The target was bacterial uS11, a protein of the small ribosomal subunit. Its binding site spanned a β-sheet face of aromatic, threonine and lysine residues, the neighboring loops and a lysine-rich N-terminal segment.

Target sequence: MAKRNVATKKKVVKKNIARGVVYISATFNNTNITITDEMGNVICWSTAGGLGFKGSKKSTPYAAQQAVESALSKAKEHGVKEVGIKVQGSGSGRETAIKSVGATEGVKVLWIKDITPLSHNGCRPPKRRRV

Starting minibinder, 81 residues: PGEIIEAIEALIEEFEELEEEGGEEAFRRQERLLDRMEALIEQIDEGSEDYKYYKEALEFLMARYTVAEMRAREEEEEHHH

A model of the two together, with the target as the first chain:
């Protein structure tokens, strides 16, 4: 059974992609950086785990900085110069990841959008009043 | 070791089927599949070519999942406004 499709399905092989979107998923366990074109096709990615950080180190600000630097270095090879940021999660690497994108030479941040889910508790508040 | 690889390949196939299906339930199942794939991959000898291959495959599947899931949430928020 051939598995080439897993590795290349939805992967974008393009050059001169001037504008992209940086997806930051900053959980308590890991920081995941994924960069896409404007259509949502994945160009490149980096995670703290993929860089070799282990255990609780994967969610640290330092690991987040390293993941961003790695991912944006790859994105610049594709020609990316301007990005928007979509961020989710409340892990300790969240703010560092955002700041690291903004600090990257040759890349300008156009906008930042927080799409952190509200479903952490999973339930609606009770309507009933205490009797 | 060949049993581990067969298990990983089956999880990848299920992940891709769920990716085509989409939806909140599919995303939750994909998240669980990614966790299971990681656990199996860590049982492979870290110096082997199989470890490198499946580690890279896992990272790519995680990237695809992250974008799809975050875009789906964003769409739900927009429809509530």
């Amino acid at each position: 059974m051939a598995k080439r499709n897993v590795a290349t399905k939805k992967k974008v092989v393009k050059k001169n992609i001037a504008r992209g979107v940086v997806y930051i998923s900053a959980t308590f366990n890991n920081t995941n950086i994924t960069i896409t074109d404007e259509m949502g096709n994945v160009i490149c990615w980096s995670t703290a785990g993929g860089l070799g950080f282990k255990g609780s180190k994967k969610s640290t600000p330092y690991a987040a900085q390293q993941a961003v630097e790695s991912a944006l270095s790859k994105a610049k090879e594709h020609g990316v110069k301007e990005v928007g940021i979509k961020v989710q999660g409340s892990g300790s690497g969240r703010e560092t990841a955002i700041k690291s994108v903004g600090a990257t030479e040759g890349v300008k941040v156009l906008w930042i959008k927080d799409i952190t889910p509200l479903s952490h508790n999973g339930c609606r508040p009770p309507k009933r009043r205490r009797v | 070791p060949g049993e581990i690889i067969e298990a990983i390949e089956a999880l990848i196939e299920e992940f891709e089927e769920l990716e085509e299906e989409g939806g909140e339930e599919a995303f939750r199942r994909q998240e669980r599949l990614l966790d299971r794939m990681e656990a199996l991959i860590e049982q492979i000898d870290e110096g082997s070519e199989d470890y490198k291959y499946y580690k890279e495959a896992l990272e790519f599947l995680m990237a695809r999942y992250t974008v799809a899931e975050m875009r789906a949430r964003e769409e739900e928020e927009e429809h509530h406004h």

All structures and binding outcomes here were computed, not measured.

Initially, the binder's third helix lay across the sheet, while its first helix met the target's N-terminal segment. Each candidate added mutations to the baseline, the best binder design so far.

The first candidate combined E38K, L61P and A63V. Binder Glu38 and Leu61 grazed target Lys58 and Val6, respectively, while Ala63 rested against Thr34 and Trp45 on the sheet. The predicted effect on binding, judged against the baseline, was a large reduction. No reliable pose emerged. Proline may have disrupted the third helix, though its effect was not isolated.

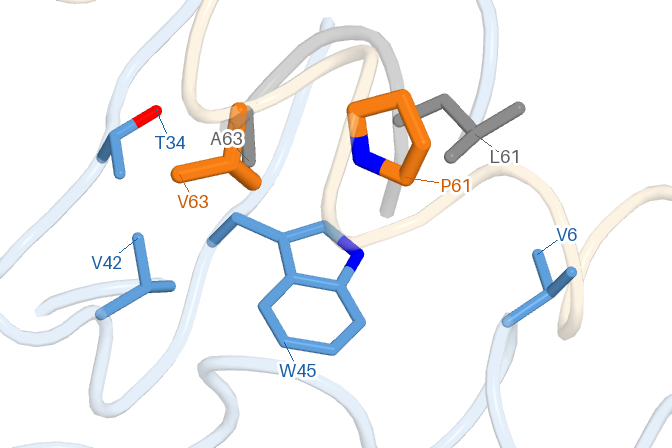
A63V and L61P, overlaid on the earlier pose near target Val6, Thr34 and Trp45, with old side chains gray, new ones orange and target residues blue. The close-ups each come from a single predicted structure, whose polar contacts are dashed; the text goes by what most predictions agree on, which may be fewer bonds.

Next came Y53E and F60Y. Binder Tyr53 hydrogen-bonded to the backbone of target Lys3, and Phe60 touched target Val6 through Lys11, Val42 and Trp45. In the model, this variant seemed to bind more strongly than the baseline. Glu53 had no lasting partner and Tyr60 kept only target Lys10 and Trp45, but binder Glu46 gained a salt bridge to target Lys54. Extra negative charge may have suited this basic target. Both mutations were kept.

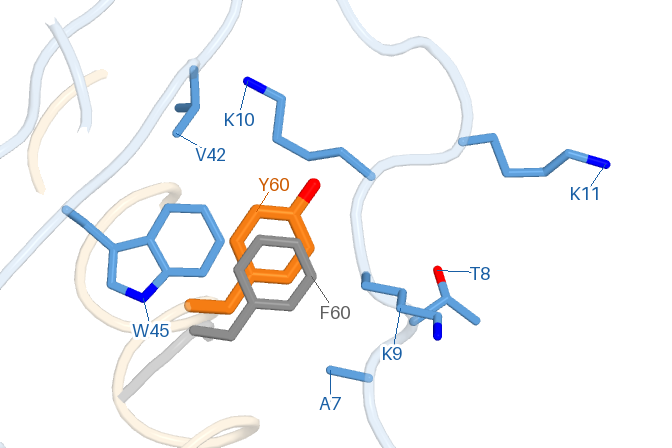
F60Y beside target Lys10, Val42 and Trp45.

E9W, E74Q and H80W followed. Binder Glu9 brushed the target's N-terminus, His80 had no steady partner, and Glu74 formed salt bridges with target Lys86 and Lys113. The prediction, in short: likely worse binding. Trp9 lay against target Arg4, Asn5 and Val6, and Trp80 stayed free. Neutral Gln74 traded both bridges for a hydrogen bond to Lys86, a plausible cost.

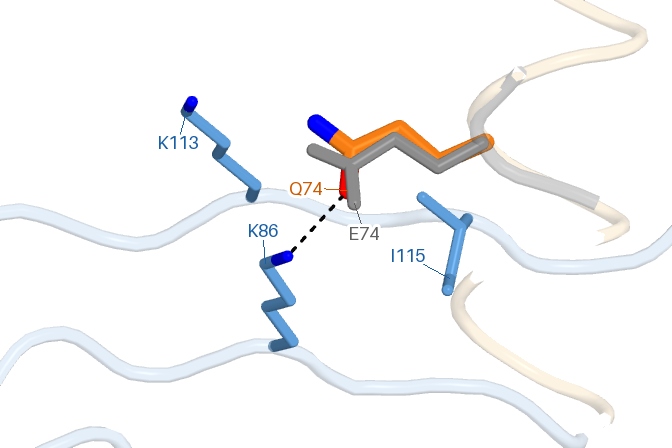
E74Q with target Lys86, Lys113 and Ile115.

A63H and R73V replaced the alanine over target Thr34 and Trp45 and an arginine that hydrogen-bonded to target Gln88. The computed effect on binding was a reduction. His63 hydrogen-bonded to Thr34 and Val73 met target Pro117, but salt bridges to target Lys54 and Lys58 disappeared. Bulky histidine may have kept the helix from seating closely.

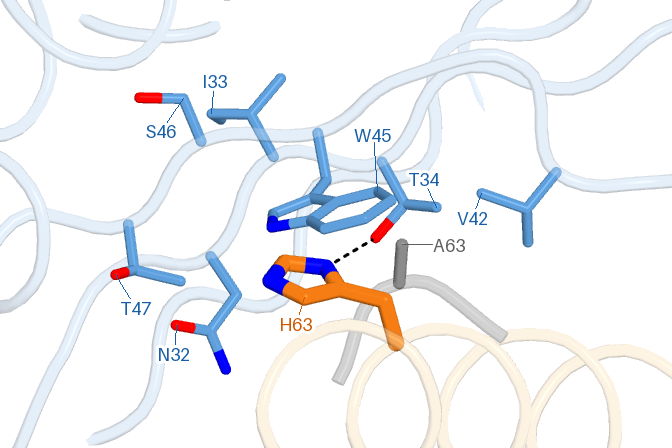
A63H among target Thr34, Val42 and Trp45.

Another candidate carried E9R and L61Y. Binder Glu9 skimmed target Ala2, Asn5 and Val6, while Leu61 had no stable contact. The modelled variant appeared to bind less strongly than the baseline. Arg9 only brushed Asn5, and Tyr61 found no partner. A positive charge near the basic N-terminus may have been unfavorable.

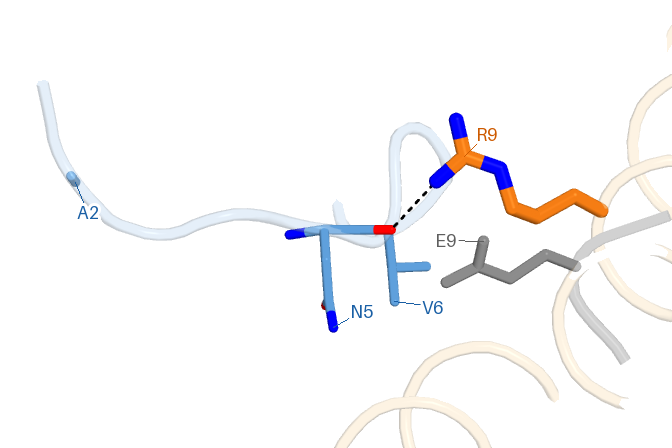
E9R near target Ala2, Asn5 and Val6.

E16L and E59G removed two binder glutamates: Glu16, which had no regular partner, and Glu59, which hydrogen-bonded to target Thr47 and the Gly50 backbone. The short version of the prediction: likely better binding. Leu16 lightly touched target Ala7, as Gly59 did Trp45. Binder Ile12 and Leu61 now pressed on target Thr8, and Arg64 hydrogen-bonded to the Ala7 backbone. A closer fit along the N-terminal segment perhaps outweighed the lost bonds. Both mutations entered the baseline.

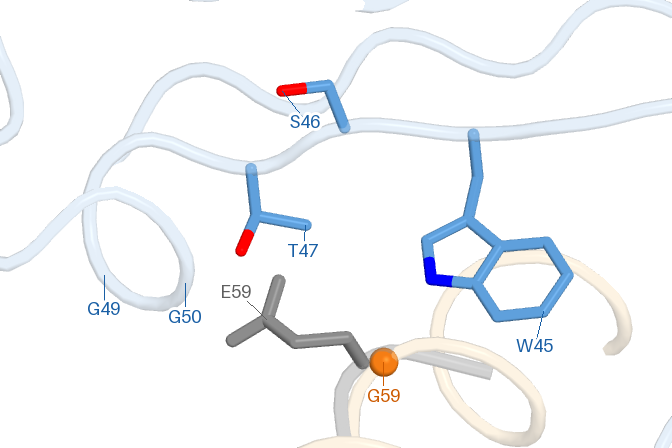
E59G beside target Trp45, Thr47 and Gly50.

G59V and R73L then changed that glycine near target Trp45 and the arginine bonded to target Gln88. Against the new baseline, the expected effect was reduced binding. Val59 contacted target Trp45 and Thr47, and Leu73 reached Pro117. A branched side chain at position 59 may have hindered close approach to the sheet.

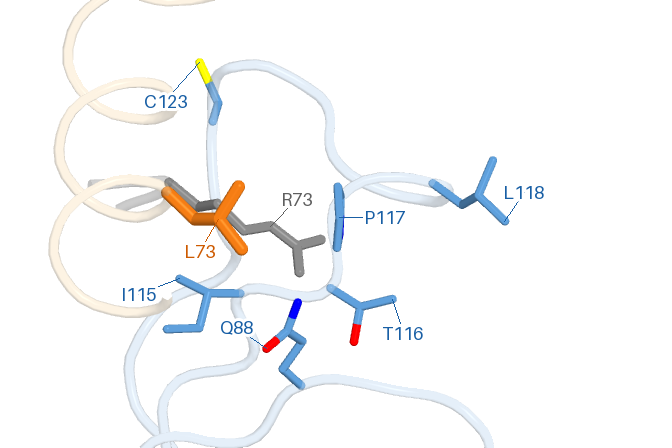
R73L near target Gln88, Ile115 and Pro117.

E31R and L61F altered binder Glu31, which lacked a steady contact, and Leu61, which rested on target Thr8. This candidate seemed, by prediction, to bind less strongly. Arg31 remained unengaged, Phe61 merely grazed target Ala7, and binder Ile12 and Tyr60 lost Thr8. The ring possibly fitted that cluster poorly.

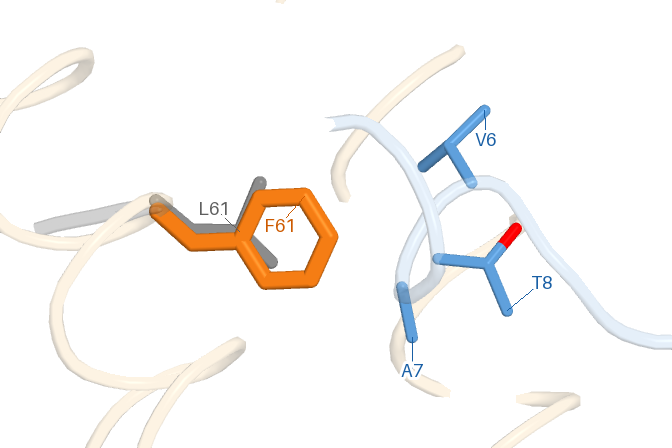
L61F with target Val6, Ala7 and Thr8.

M62V and V67F lay midway along the third helix, where Met62 touched target Thr47 and Val67 covered target Tyr23, Thr34 and Thr36. The computed verdict: likely much worse binding. Val62 kept Thr47 and added target Asn32, while Phe67 exchanged Thr34 for Gly40. Phenylalanine may have been too large for the space over the sheet.

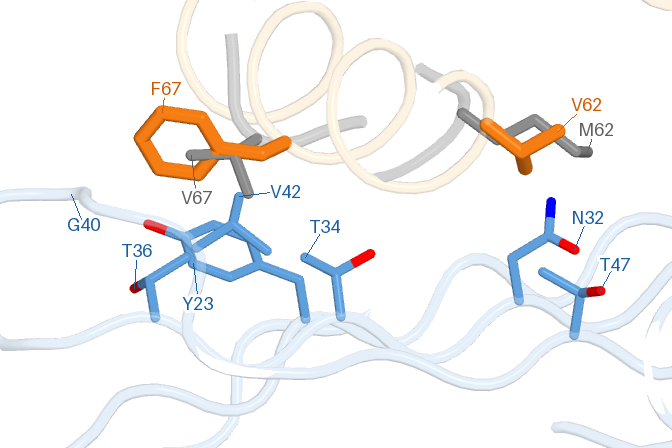
V67F and M62V against target Tyr23, Thr34, Thr36 and Thr47.

R28N and L61I came next. Binder Arg28 skimmed target Gly122, and Leu61 sat on target Thr8. Their predicted effect on binding was a reduction. Asn28 had no stable partner, while Ile61 retained Thr8. These small contact changes did not explain the result.

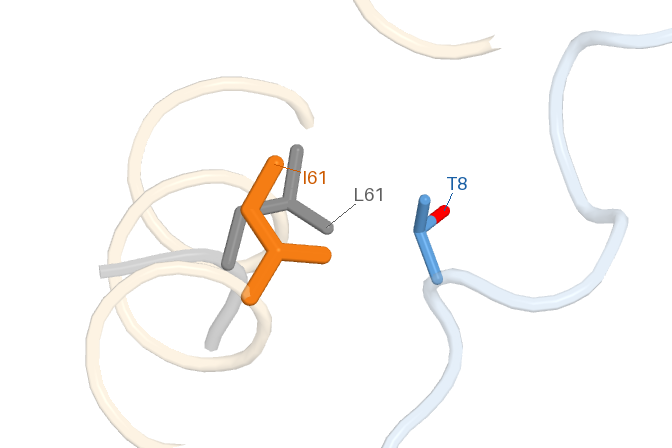
L61I beside target Thr8.

A57L, R64M and M70H were tried together. Binder Ala57 brushed target Thr8, Arg64 bonded to the Ala7 backbone, and Met70 nestled among target Tyr23, Lys86, Val87, Gln88 and Ile115. The variant seemed to bind far less strongly in the model. The binder shifted and its packing on Thr8 came apart. Leu57 met target Lys3 and Val6, Met64 lost the backbone bond, and His70 hydrogen-bonded to Lys86 but left Val87 and Gln88. Any of these changes could have contributed.

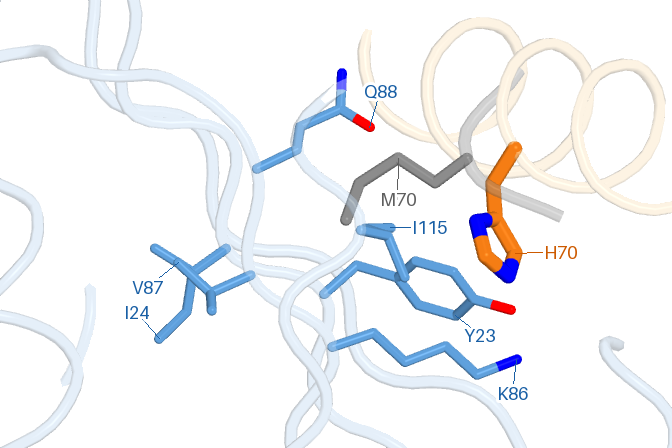
M70H among target Tyr23, Lys86, Val87, Gln88 and Ile115.

Another candidate joined E21I, E42D and R73Y. Binder Glu21 had no lasting contact, Glu42 formed a salt bridge with target Lys54, and Arg73 bonded to target Gln88. In brief, the prediction was likely better binding. Ile21 stayed free, the shorter Asp42 hardly reached Lys54, and Tyr73 lay against target Pro117. Binder Arg71 gained a hydrogen bond to the backbone of target Met39. Aromatic rings pack well on proline, which may have helped; valine and leucine had also reached Pro117, so contact alone did not ensure a gain. All three mutations were carried forward.

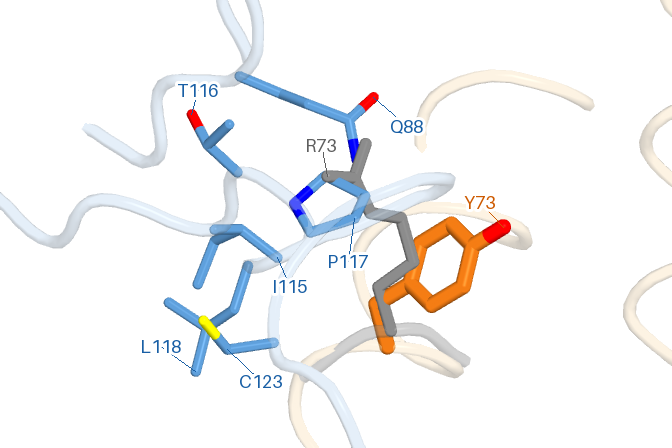
R73Y near target Gln88, Ile115 and Pro117.

L61Y, E69L and E74P changed the leucine on target Thr8, a glutamate grazing target Gln88, and the glutamate bridging target Lys86 and Lys113. Judged against the baseline, the modelled effect was reduced binding. The binder moved, Tyr61 and Leu69 only brushed target Val6 and Gln88, respectively, and Pro74 disengaged. Lost salt bridges and a distorted helix were plausible causes.

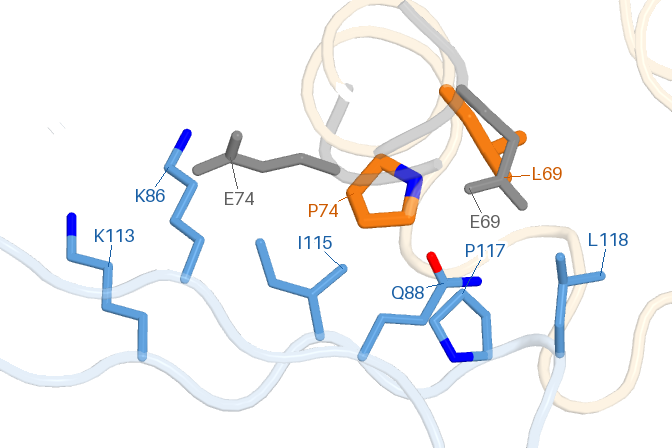
E74P and E69L with target Lys86, Gln88 and Lys113.

I5V, A63S and M70H followed. Binder Ile5 skimmed target Ala2, Ala63 touched target Thr34, Val42 and Trp45, and Met70 filled its patch beside target Tyr23. As computed, the variant appeared to bind far more weakly. The pose shifted, with Val5 free and Ser63 keeping alanine's partners. His70 again bonded to target Lys86 and lost Val87 and Gln88, suggesting that a rigid polar ring substituted poorly for flexible methionine.

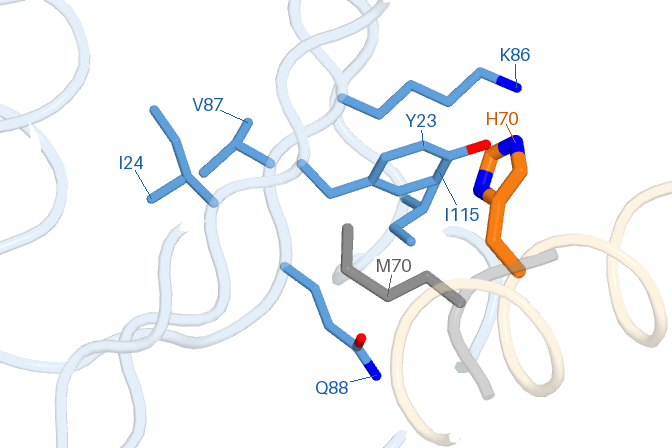
M70H beside target Tyr23, Lys86, Val87 and Gln88.

E6I and E74Y replaced the binder's unengaged Glu6 and its lysine-bridging Glu74. The prediction in a few words: likely worse binding. Ile6 found no partner. Tyr74 touched target Lys86, Lys113 and Ile115 without salt bridges, while binder Met70 lost Ile115 and Tyr73 lost Pro117. Packing apparently could not replace charge pairing.

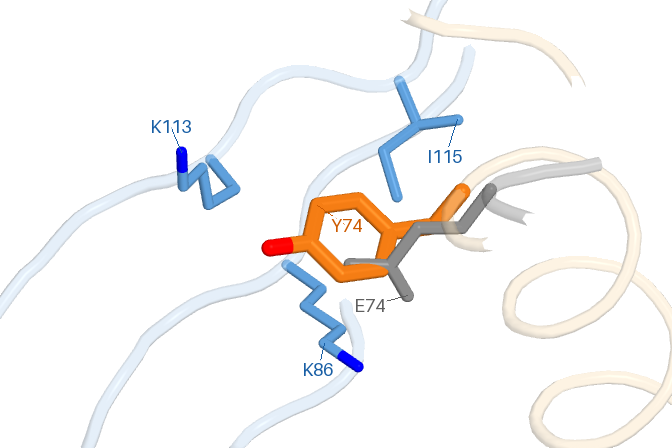
E74Y against target Lys86, Lys113 and Ile115.

E9F and E38A changed one glutamate resting on target Arg4 and another paired with target Lys58. The expected effect on binding was a reduction. Phe9 contacted target Met1 and Arg4, but Ala38 lost its salt bridge, as did binder Glu46 with target Lys54. Weaker charge complementarity was a likely reason.

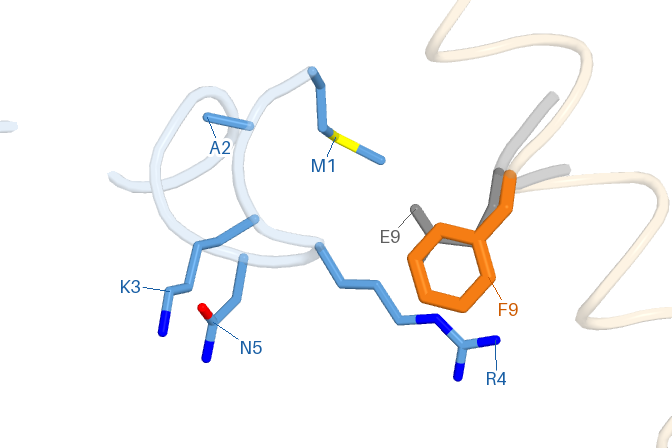
E9F near target Met1 and Arg4.

D42P and Y73F altered binder Asp42, at the edge of target Lys54, and Tyr73, on target Pro117. The modelled variant seemed to bind less strongly than the baseline. Phe73 kept Pro117, Pro42 had no steady contact, and binder Ala57 lost target Thr8. Proline may have disturbed the second helix, though the missing tyrosine hydroxyl could also have mattered.

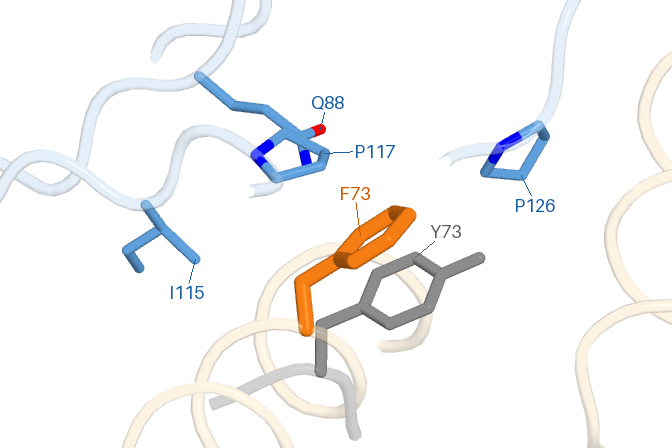
Y73F beside target Gln88, Ile115 and Pro117.

The best design carried E16L, E21I, E42D, Y53E, E59G, F60Y and R73Y. It was predicted to bind far better than the start, with a confidently modelled interface.

Final sequence: PGEIIEAIEALIEEFLELEEIGGEEAFRRQERLLDRMEALIDQIDEGSEDYKEYKEALGYLMARYTVAEMRAYEEEEEHHH

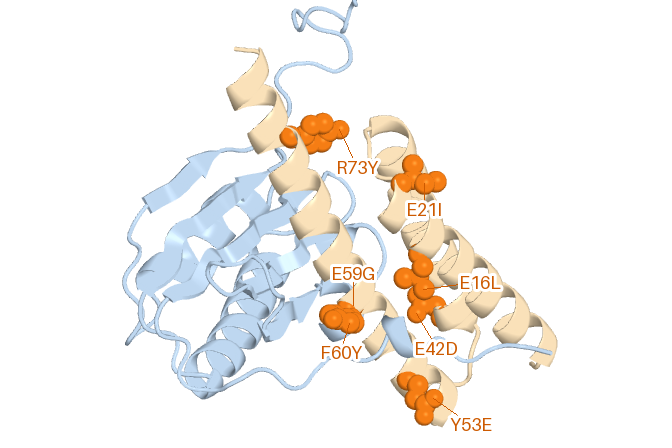
The final complex, with the target pale blue, the binder pale orange and side chains that differ from the start as orange spheres.

Because mutations always came in groups, preferences at single positions remained inferences. The predictions favored a third helix with small side chains against the sheet (Gly59, Ala63 and Val67), flexible, nonpolar Met70 beside target Tyr23 and Val87, and aromatic Tyr60 and Tyr73 on target Trp45 and Pro117. Along the target's Ala7 and Thr8, they favored aliphatic binder residues Ile12, Leu16 and Leu61, with Arg64 bonding to the backbone. They also favored acidic partners for the target's lysines: Glu74 for Lys86 and Lys113, Glu38 for Lys58 and Glu46 for Lys54. They argued against prolines in helices, larger residues at 63 or 67, histidine at 70, replacing Leu61, and giving up the negative charge at 9, 38 or 74.